Interviewer: How does this 89-residue minibinder sit on its target, a Thoeris anti-defense 2-like domain-containing protein?

Target: MPMAKKKQGMSFEMMMQNMEINPRQLYRRSSWKKTRTTYDYVFMMCEEELNEIIPFDKKYKMKPLLCRDQNGVITLGWLPTQEDIFANDWVEQGWDFNSKRKR

Starting design: SEAAREAEEARRRRAKFLLYKIRLRGMAIPSDDFGDESEDEEIRAKAEEIIRLFEELVAEGLFTEEEYEERKEAYLKAREALRFLEENA

Here is the predicted structure of the unmutated complex.
Amino acid sequence: MPMAKKKQGMSFEMMMQNMEINPRQLYRRSSWKKTRTTYDYVFMMCEEELNEIIPFDKKYKMKPLLCRDQNGVITLGWLPTQEDIFANDWVEQGWDFNSKRKR
Amino acid sequence: SEAAREAEEARRRRAKFLLYKIRLRGMAIPSDDFGDESEDEEIRAKAEEIIRLFEELVAEGLFTEEEYEERKEAYLKAREALRFLEENA
């Protein structure tokens, strides 16, 4: 008997690999609160984006930076906990492409 | 004056950061696949917020029209999301 399937998350490693391929995608733990008025997601900020936002006296050369946006407060260089690193409930922030309503 | 110049520079820096946040907000709403209807209220609220924030920034007049045009992708996406939800309500 087929059962209704829940969306399956990915590992932290797979998420980081996907971010490297497509840095314009946001991710979240599926366990993080998601409401009409809250945001909680992680993303990669590249050197170019960082230099556009923050005026430096000299330019910094740095690798892309893992960031987290929690309700408009962006943590630059977010450090995942051990629980985050070993979690398997990472999903793309946004909407499931397998859903039935497409524009 | 030095104080006036510093205040304007601070406002412009804050506005640049807000434009970046608006861009992130646009990445957080759907463009092609809207899922089932259970998420429509969240999508609508978030799209409305993007529009409000962007229009407020435009009203502040801190950048040229061309600079705002280059950064309106999230605004246009939010408007299309609201149109989709209205048409499929």
């Amino acid at each position: 008997m087929p059962m209704a399937k829940k969306k399956q998350g990915m590992s932290f490693e797979m998420m980081m690999q996907n971010m490297e391929i497509n840095p314009r995608q946001l991710y979240r733990r599926s366990s993080w609160k998601k409401t009409r008025t809250t945001y909680d997601y992680v993303f990669m900020m590249c050197e170019e984006e960082l230099n556009e936002i923050i005026p430096f006296d000299k330019k910094y050369k740095m690798k892309p930076l893992l960031c987290r946006d929690q309700n408009g407060v962006i943590t630059l260089g977010w450090l995942p906990t051990q629980e985050d690193i070993f979690a398997n409930d990472w999903v793309e922030q946004g909407w499931d492409f397998n859903s039935k309503r497409k524009r | 004056s030095e104080a006036a110049r510093e205040a304007e520079e601070a406002r412009r820096r804050r506005a640049k950061f807000l434009l970046y946040k608006i861009r992130l907000r646009g990445m957080a709403i759907p463009s092609d696949d809207f899922g089932d209807e259970s998420e429509d209220e969240e999508i609508r609220a978030k799209a409305e917020e993007i529009i409000r924030l962007f229009e407020e920034l435009v009203a502040e007049g801190l950048f040229t029209e061309e600079e705002y045009e280059e950064r309106k992708e999230a605004y246009l996406k939010a408007r299309e999301a609201l149109r989709f939800l209205e048409e499929n309500a």

Designer: Its first helix lies across target Y41, F43, M45, I53 and I74. The following loop meets the target's C-terminal tail, and the second helix reaches target K34 through Y39. All structures and binding effects here are computed, not measured.

Interviewer: What do the mutations Y20W, D36N and E39R do?

Designer: Y20 rests against target F43, M45 and I53, D36's backbone hydrogen-bonds to target R101, and E39 pairs with target K34. Predicted affinity falls sharply, and no reliable pose emerges. Tryptophan may crowd the patch, or the reversed charge may repel that lysine.

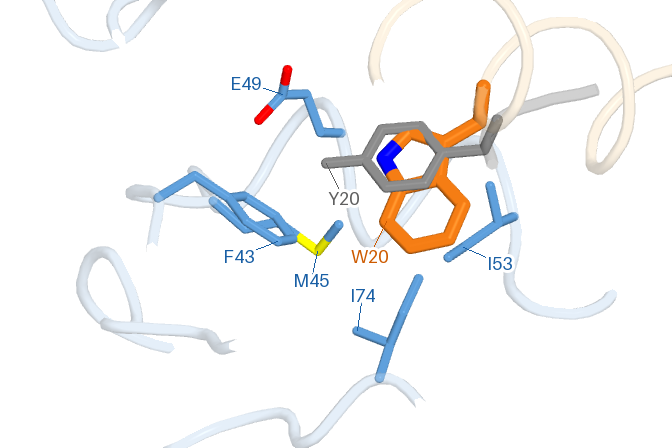
Y20W near target F43, M45 and I53, with the old side chain gray, the new one orange and target residues blue. Only one of the repeated predictions is pictured each time, with dashes for its possible hydrogen bonds; the discussion ignores those that don't recur across predictions.

Interviewer: What about K16R, K46L and F63L?

Designer: K16 grazes target E52, K46 touches target Y39 and hydrogen-bonds to the backbone of target T35 and T38, and F63 has no steady contact. This variant is predicted to bind more tightly and becomes the parent sequence, the base for further mutations. R16 hydrogen-bonds to target E52's backbone, L46 keeps only target Y39, and L63 stays off the interface. Arginine's reach may help, but no mutation is isolated.

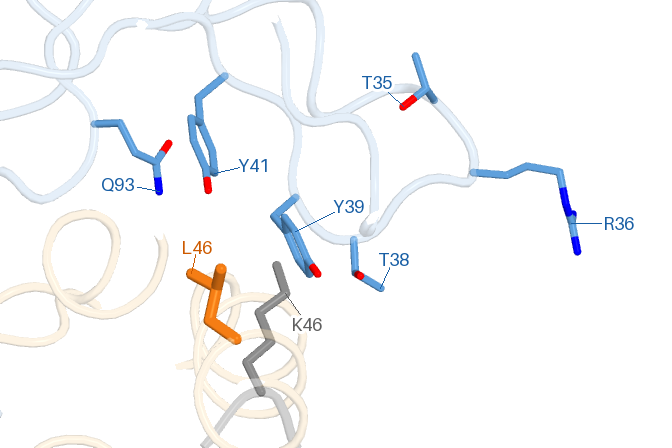
K46L beside target T35, T38 and Y39.

Interviewer: Next are R23Q, R25M and G35D.

Designer: R23 and R25 form salt bridges with target E49 and D69, respectively, while G35's backbone bonds to target R101. The variant scores far below the parent sequence, with no dependable placement. Neutralizing both arginines plausibly costs those bridges.

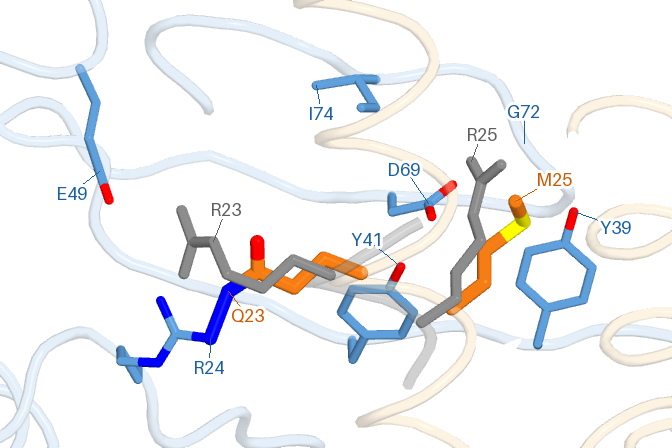
R25M and R23Q near target D69 and E49.

Interviewer: And R13K, F17Y and D33E?

Designer: R13 lies along target I53 through P55, F17 touches target I53 and I74, and D33 hydrogen-bonds to target D96, F97 and S99. The set is computed to be strongly unfavorable. Y17 keeps its partners, but K13 only brushes target P55 and E33 touches just target K102. Even with charges preserved, shape seems to matter.

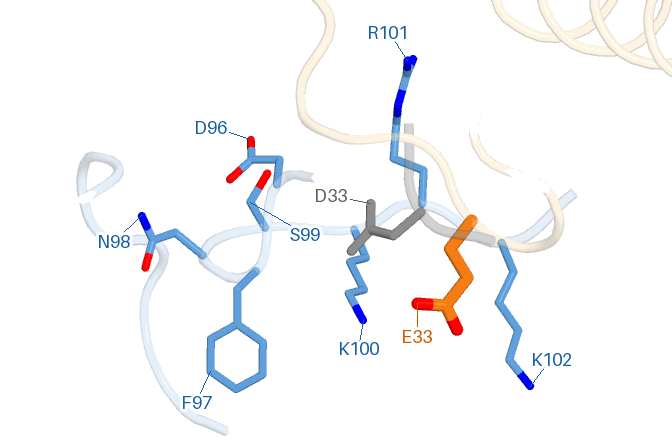
D33E beside target D96, F97, S99 and K102.

Interviewer: How do F17R, Y20I and E41Q fare?

Designer: F17 covers target I53 and I74, Y20 spans target F43, M45, E49 and I53, and E41 touches target T38. Predicted affinity drops steeply. R17 retains only target I53, I20 only target E49, and Q41 shifts to target R36. Removing both rings probably leaves the hydrophobic patch poorly covered.

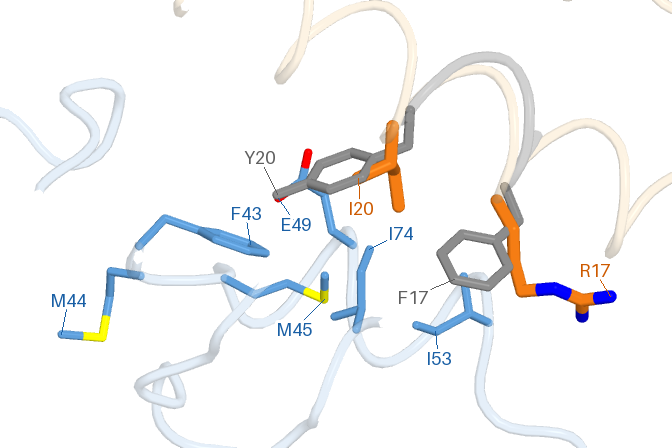
Y20I and F17R facing target F43, M45, I53 and I74.

Interviewer: Suppose the step is R13L, R25K and D40N.

Designer: R13 contacts target I53 through P55, R25 pairs with target D69, and D40 with target R101. The design is predicted to bind much more weakly, and its position is uncertain. Lysine may not reproduce arginine's hydrogen bonding, and asparagine lacks aspartate's charge.

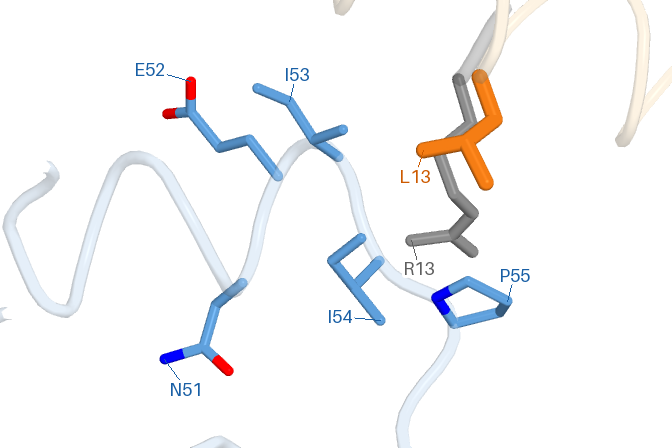
R13L near target I53, I54 and P55, with the variant laid onto the parent's pose.

Interviewer: What happens with R25L, M27L and E37D?

Designer: R25 bonds to target D69 and G72, M27 leans on target R24 and L26, and E37 skims target R101. This scores well below the parent sequence and finds no convincing pose. Leucine cannot supply R25's polar bonds, a possible cause.

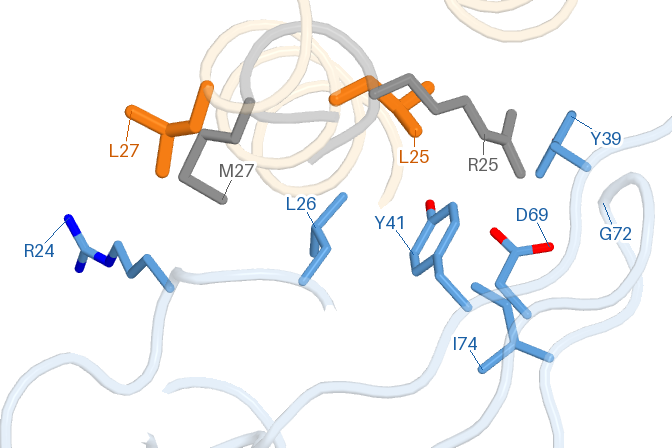
R25L and M27L near target R24, L26, D69 and G72.

Interviewer: Take E41G, A45M and E80W.

Designer: E41 touches target T38, A45 sits against target T38 and Y39, and E80 pairs with target R103. Predicted affinity falls a long way, leaving the arrangement unresolved. Glycine may loosen the second helix, methionine may crowd it, and tryptophan forfeits a charge pair.

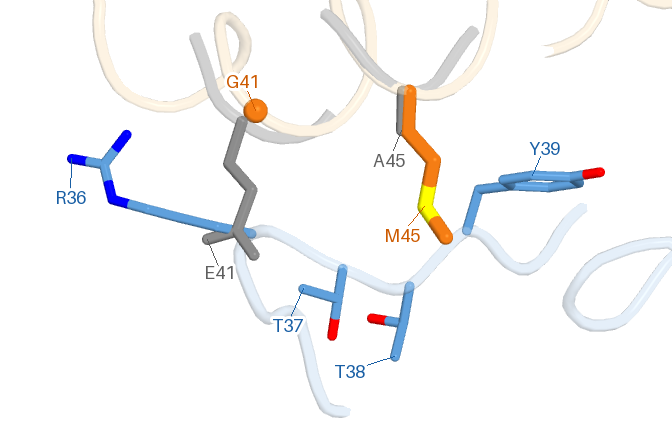
A45M and E41G beside target T38 and Y39.

Interviewer: And R13K with M27P and D33E?

Designer: R13 reaches target P55, M27 meets target R24 and L26, and D33 bonds to the target's tail. The combination is computed to be very unfavorable, without a trustworthy pose. Proline may disrupt the first helix, though the other two mutations already appear in a much lower-scoring variant.

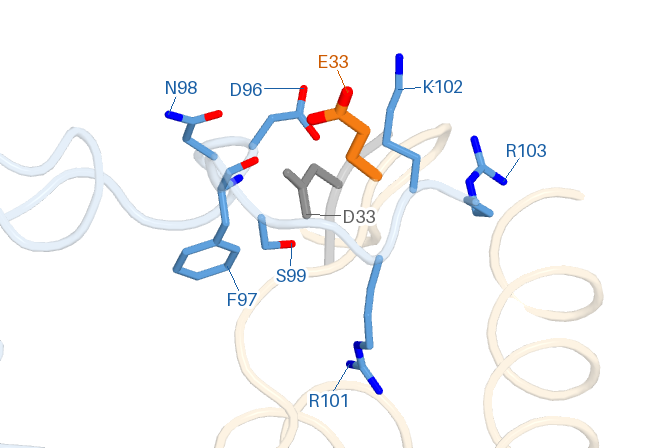
D33E near target D96, F97 and S99, with the variant overlaid on the parent's pose.

Interviewer: What about A28R, D32P and F84L?

Designer: A28 nestles against target Y41, D32's backbone bonds to target D96 and R103, and F84 lies on target R101 and R103. This is predicted to bind far more weakly, and no clear pose forms. Arginine may be too large for alanine's site, but the cause is unresolved.

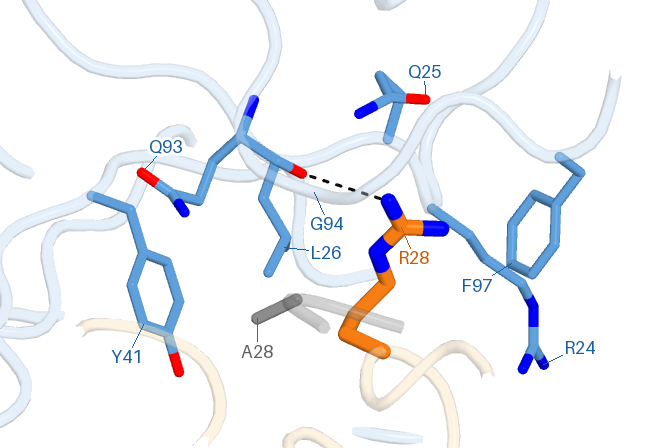
A28R near target L26, Y41 and Q93.

Interviewer: Then R16D, D32E and E41M?

Designer: R16 bonds to target E52, D32 to target D96 and R103, and E41 touches target T38. The variant scores far below the parent sequence and cannot be placed reliably. Aspartate facing target E52 could introduce repulsion.

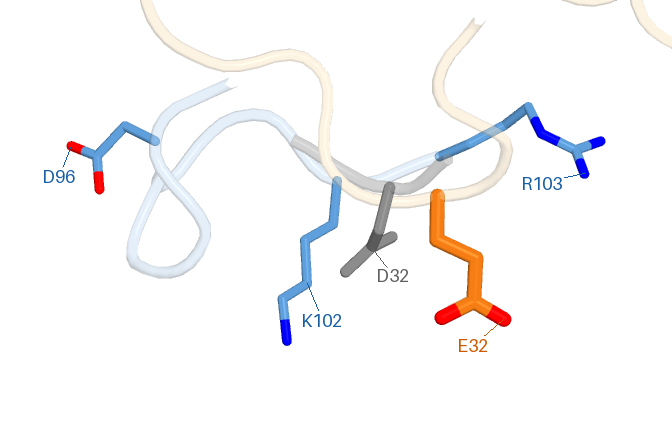
D32E near target D96, K102 and R103.

Interviewer: How about A28S, E39V and F84Y?

Designer: A28 contacts target Y41 and Q93, E39 now pairs with target K7 and K33, and F84 meets target R101 and R103. Predicted affinity falls greatly, with no settled pose. Valine removes an acid from basic surroundings, which may matter alongside the added hydroxyls.

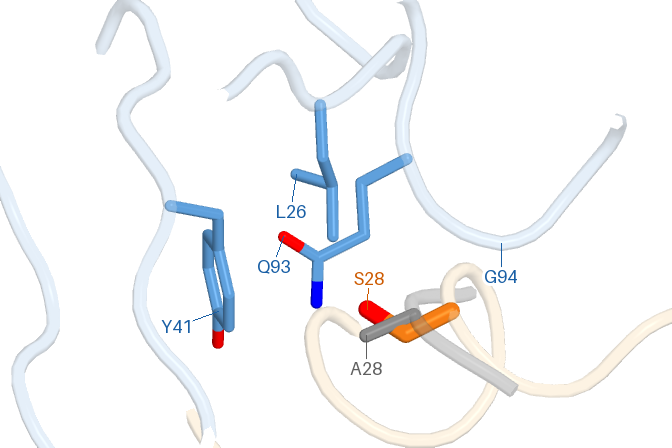
A28S beside target Y41 and Q93.

Interviewer: Consider R16K, L46F and F84M.

Designer: R16 bonds to target E52, L46 touches target Y39, and F84 rests on target R101 and R103. The step is computed to be highly unfavorable, and the pose is doubtful. Restoring lysine may sacrifice a hydrogen bond, while methionine lacks a flat face for those arginines.

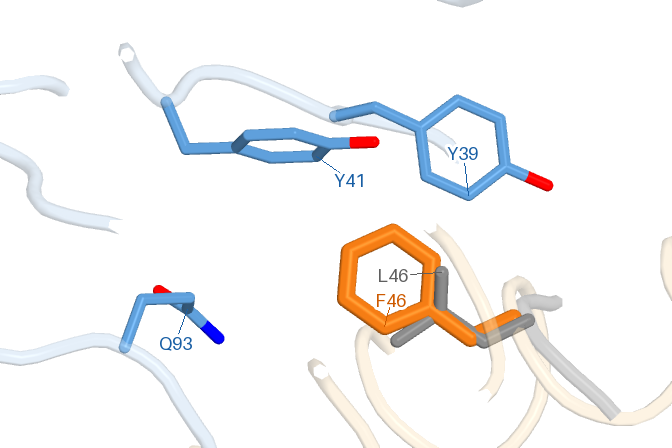
L46F near target Y39, Y41 and Q93.

Interviewer: What do R25I, P30V and D32E give?

Designer: R25 pairs with target D69, P30 touches target F97, and D32 bonds to the target's tail. Predicted affinity drops heavily, and no credible pose remains. Losing R25's bridge is again a suspect, as is freeing the loop from proline's constraint.

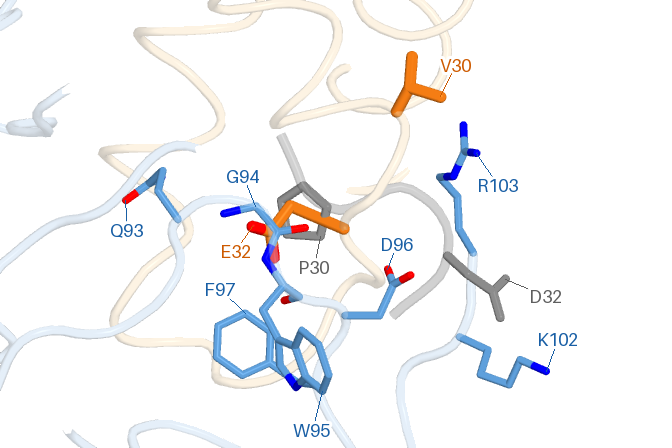
D32E and P30V near target D96, F97 and R103, with the variant superposed on the parent's pose.

Interviewer: And R16Y, A28L and E41D?

Designer: R16 contacts target E52, A28 target Y41 and Q93, and E41 target T38. This variant is predicted to bind much more weakly. Yet Y16 adds target I53, L28 adds target L26 and W95, and D41 pairs with target R36. Binder Y20 and D33 lose some contacts, but the contacts don't clearly explain so large a decline.

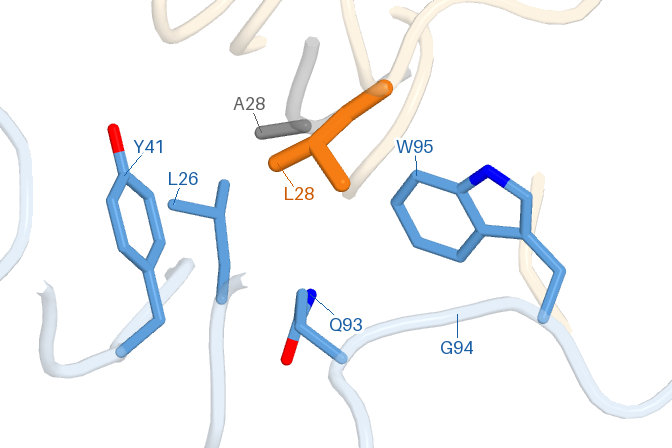
A28L among target L26, Y41, Q93 and W95.

Interviewer: Next come F17Y, L24F and D33G.

Designer: F17 touches target I53 and I74, L24 fits against target L26, Y41 and F43, and D33 bonds to target S99. It scores far below the parent sequence, with no firm placement. Phenylalanine may overfill leucine's site, and glycine removes a hydrogen-bonding side chain.

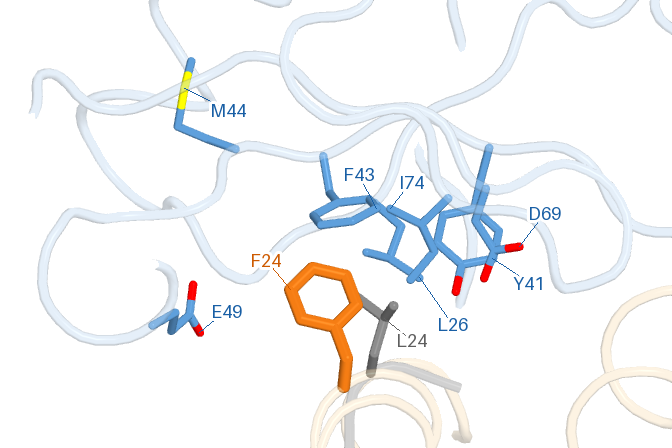
L24F facing target L26, Y41 and F43.

Interviewer: What follows from R13I, D32G and E37P?

Designer: R13 lines target I53 through P55, D32 bonds to target D96 and R103, and E37 hardly reaches target R101. Predicted affinity falls markedly, and the pose is undetermined. Isoleucine may lack the necessary reach, while glycine and proline may reshape the loop and the second helix's start.

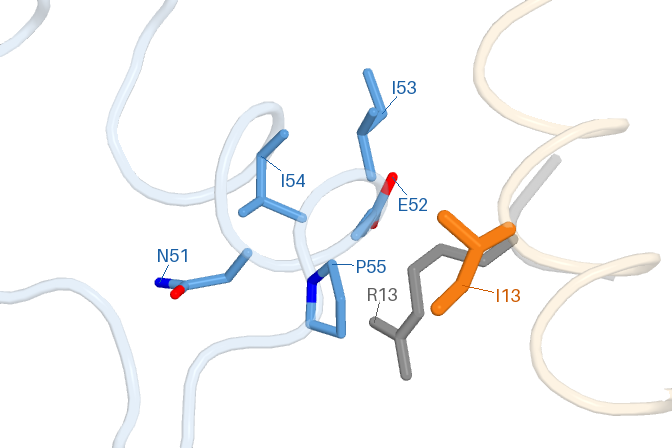
R13I near target I53, I54 and P55, with the variant placed on the parent's pose.

Interviewer: How about R16Y, F17L and D32P?

Designer: R16 bonds to target E52, F17 touches target I53 and I74, and D32's backbone bonds to target D96 and R103. Predicted affinity rises, making this the new parent sequence. Y16 spreads over target E49, E52 and I53, while L17 keeps target I53. P32 meets target W95, and binder I29 gains a backbone bond to that tryptophan. Proline may stiffen a useful loop shape. However, R16Y and D32P each also appear in much lower-scoring variants, so their value probably depends on the accompanying mutations.

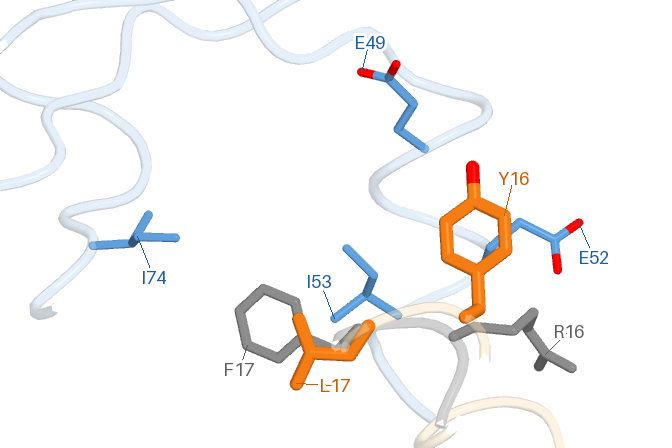
R16Y and F17L against target E49, E52, I53 and I74.

Interviewer: And G35Y, D36Y and K77E?

Designer: G35 and D36 lightly touch target R103, and K77 lies against target W95. The set is computed to be strongly unfavorable and yields no reliable pose. Bulky rings may distort the loop, and glutamate may suit the tryptophan's face less than lysine does.

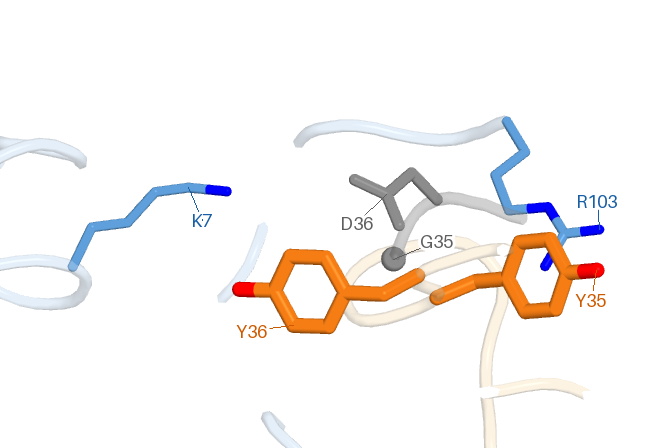
D36Y and G35Y near target K7 and R103, with the variant laid over the parent's pose.

Interviewer: Which design comes out best overall?

Designer: The one carrying K16Y, F17L, D32P, K46L and F63L. It has a confidently modelled interface and is predicted to bind far more tightly than the start.

Final design: SEAAREAEEARRRRAYLLLYKIRLRGMAIPSPDFGDESEDEEIRALAEEIIRLFEELVAEGLLTEEEYEERKEAYLKAREALRFLEENA

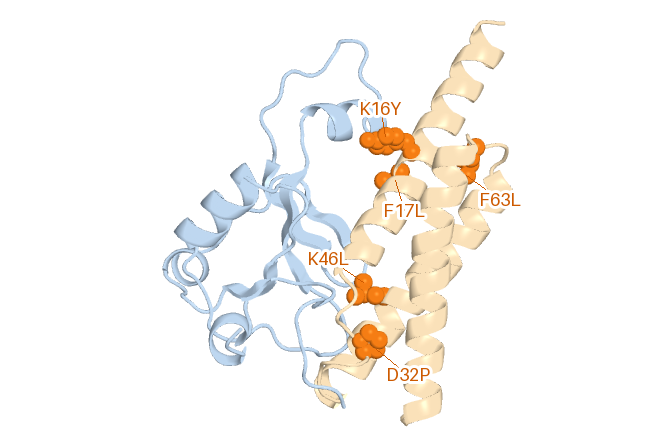
The final complex, with the target pale blue, the binder pale orange and side chains differing from the start as orange spheres.

Interviewer: So what does this target want from a binder?

Designer: The predictions favor hydrophobic coverage from the first helix: binder Y20 on target F43 and M45, L24 on target L26, Y41 and F43, and Y16 and L17 on target I53. Around that, they favor arginines, with binder R13 at target I54 and P55, R23 at target E49 and R25 at target D69.

They also favor a small residue at binder position 28, a loop bringing I29 and P32 against target W95, and acids at 40 and 42 facing the target's basic residues. Binder A45 and L46 cover target Y39, and F84 meets target R103.

Every variant replacing binder R13, Y20, R25, A28, D33 or F84 scores far below its parent sequence. Because mutations come in groups, these are cautions rather than individual verdicts, but the predictions argue against removing salt bridges, enlarging snug side chains or assuming that a chemically similar residue will fit.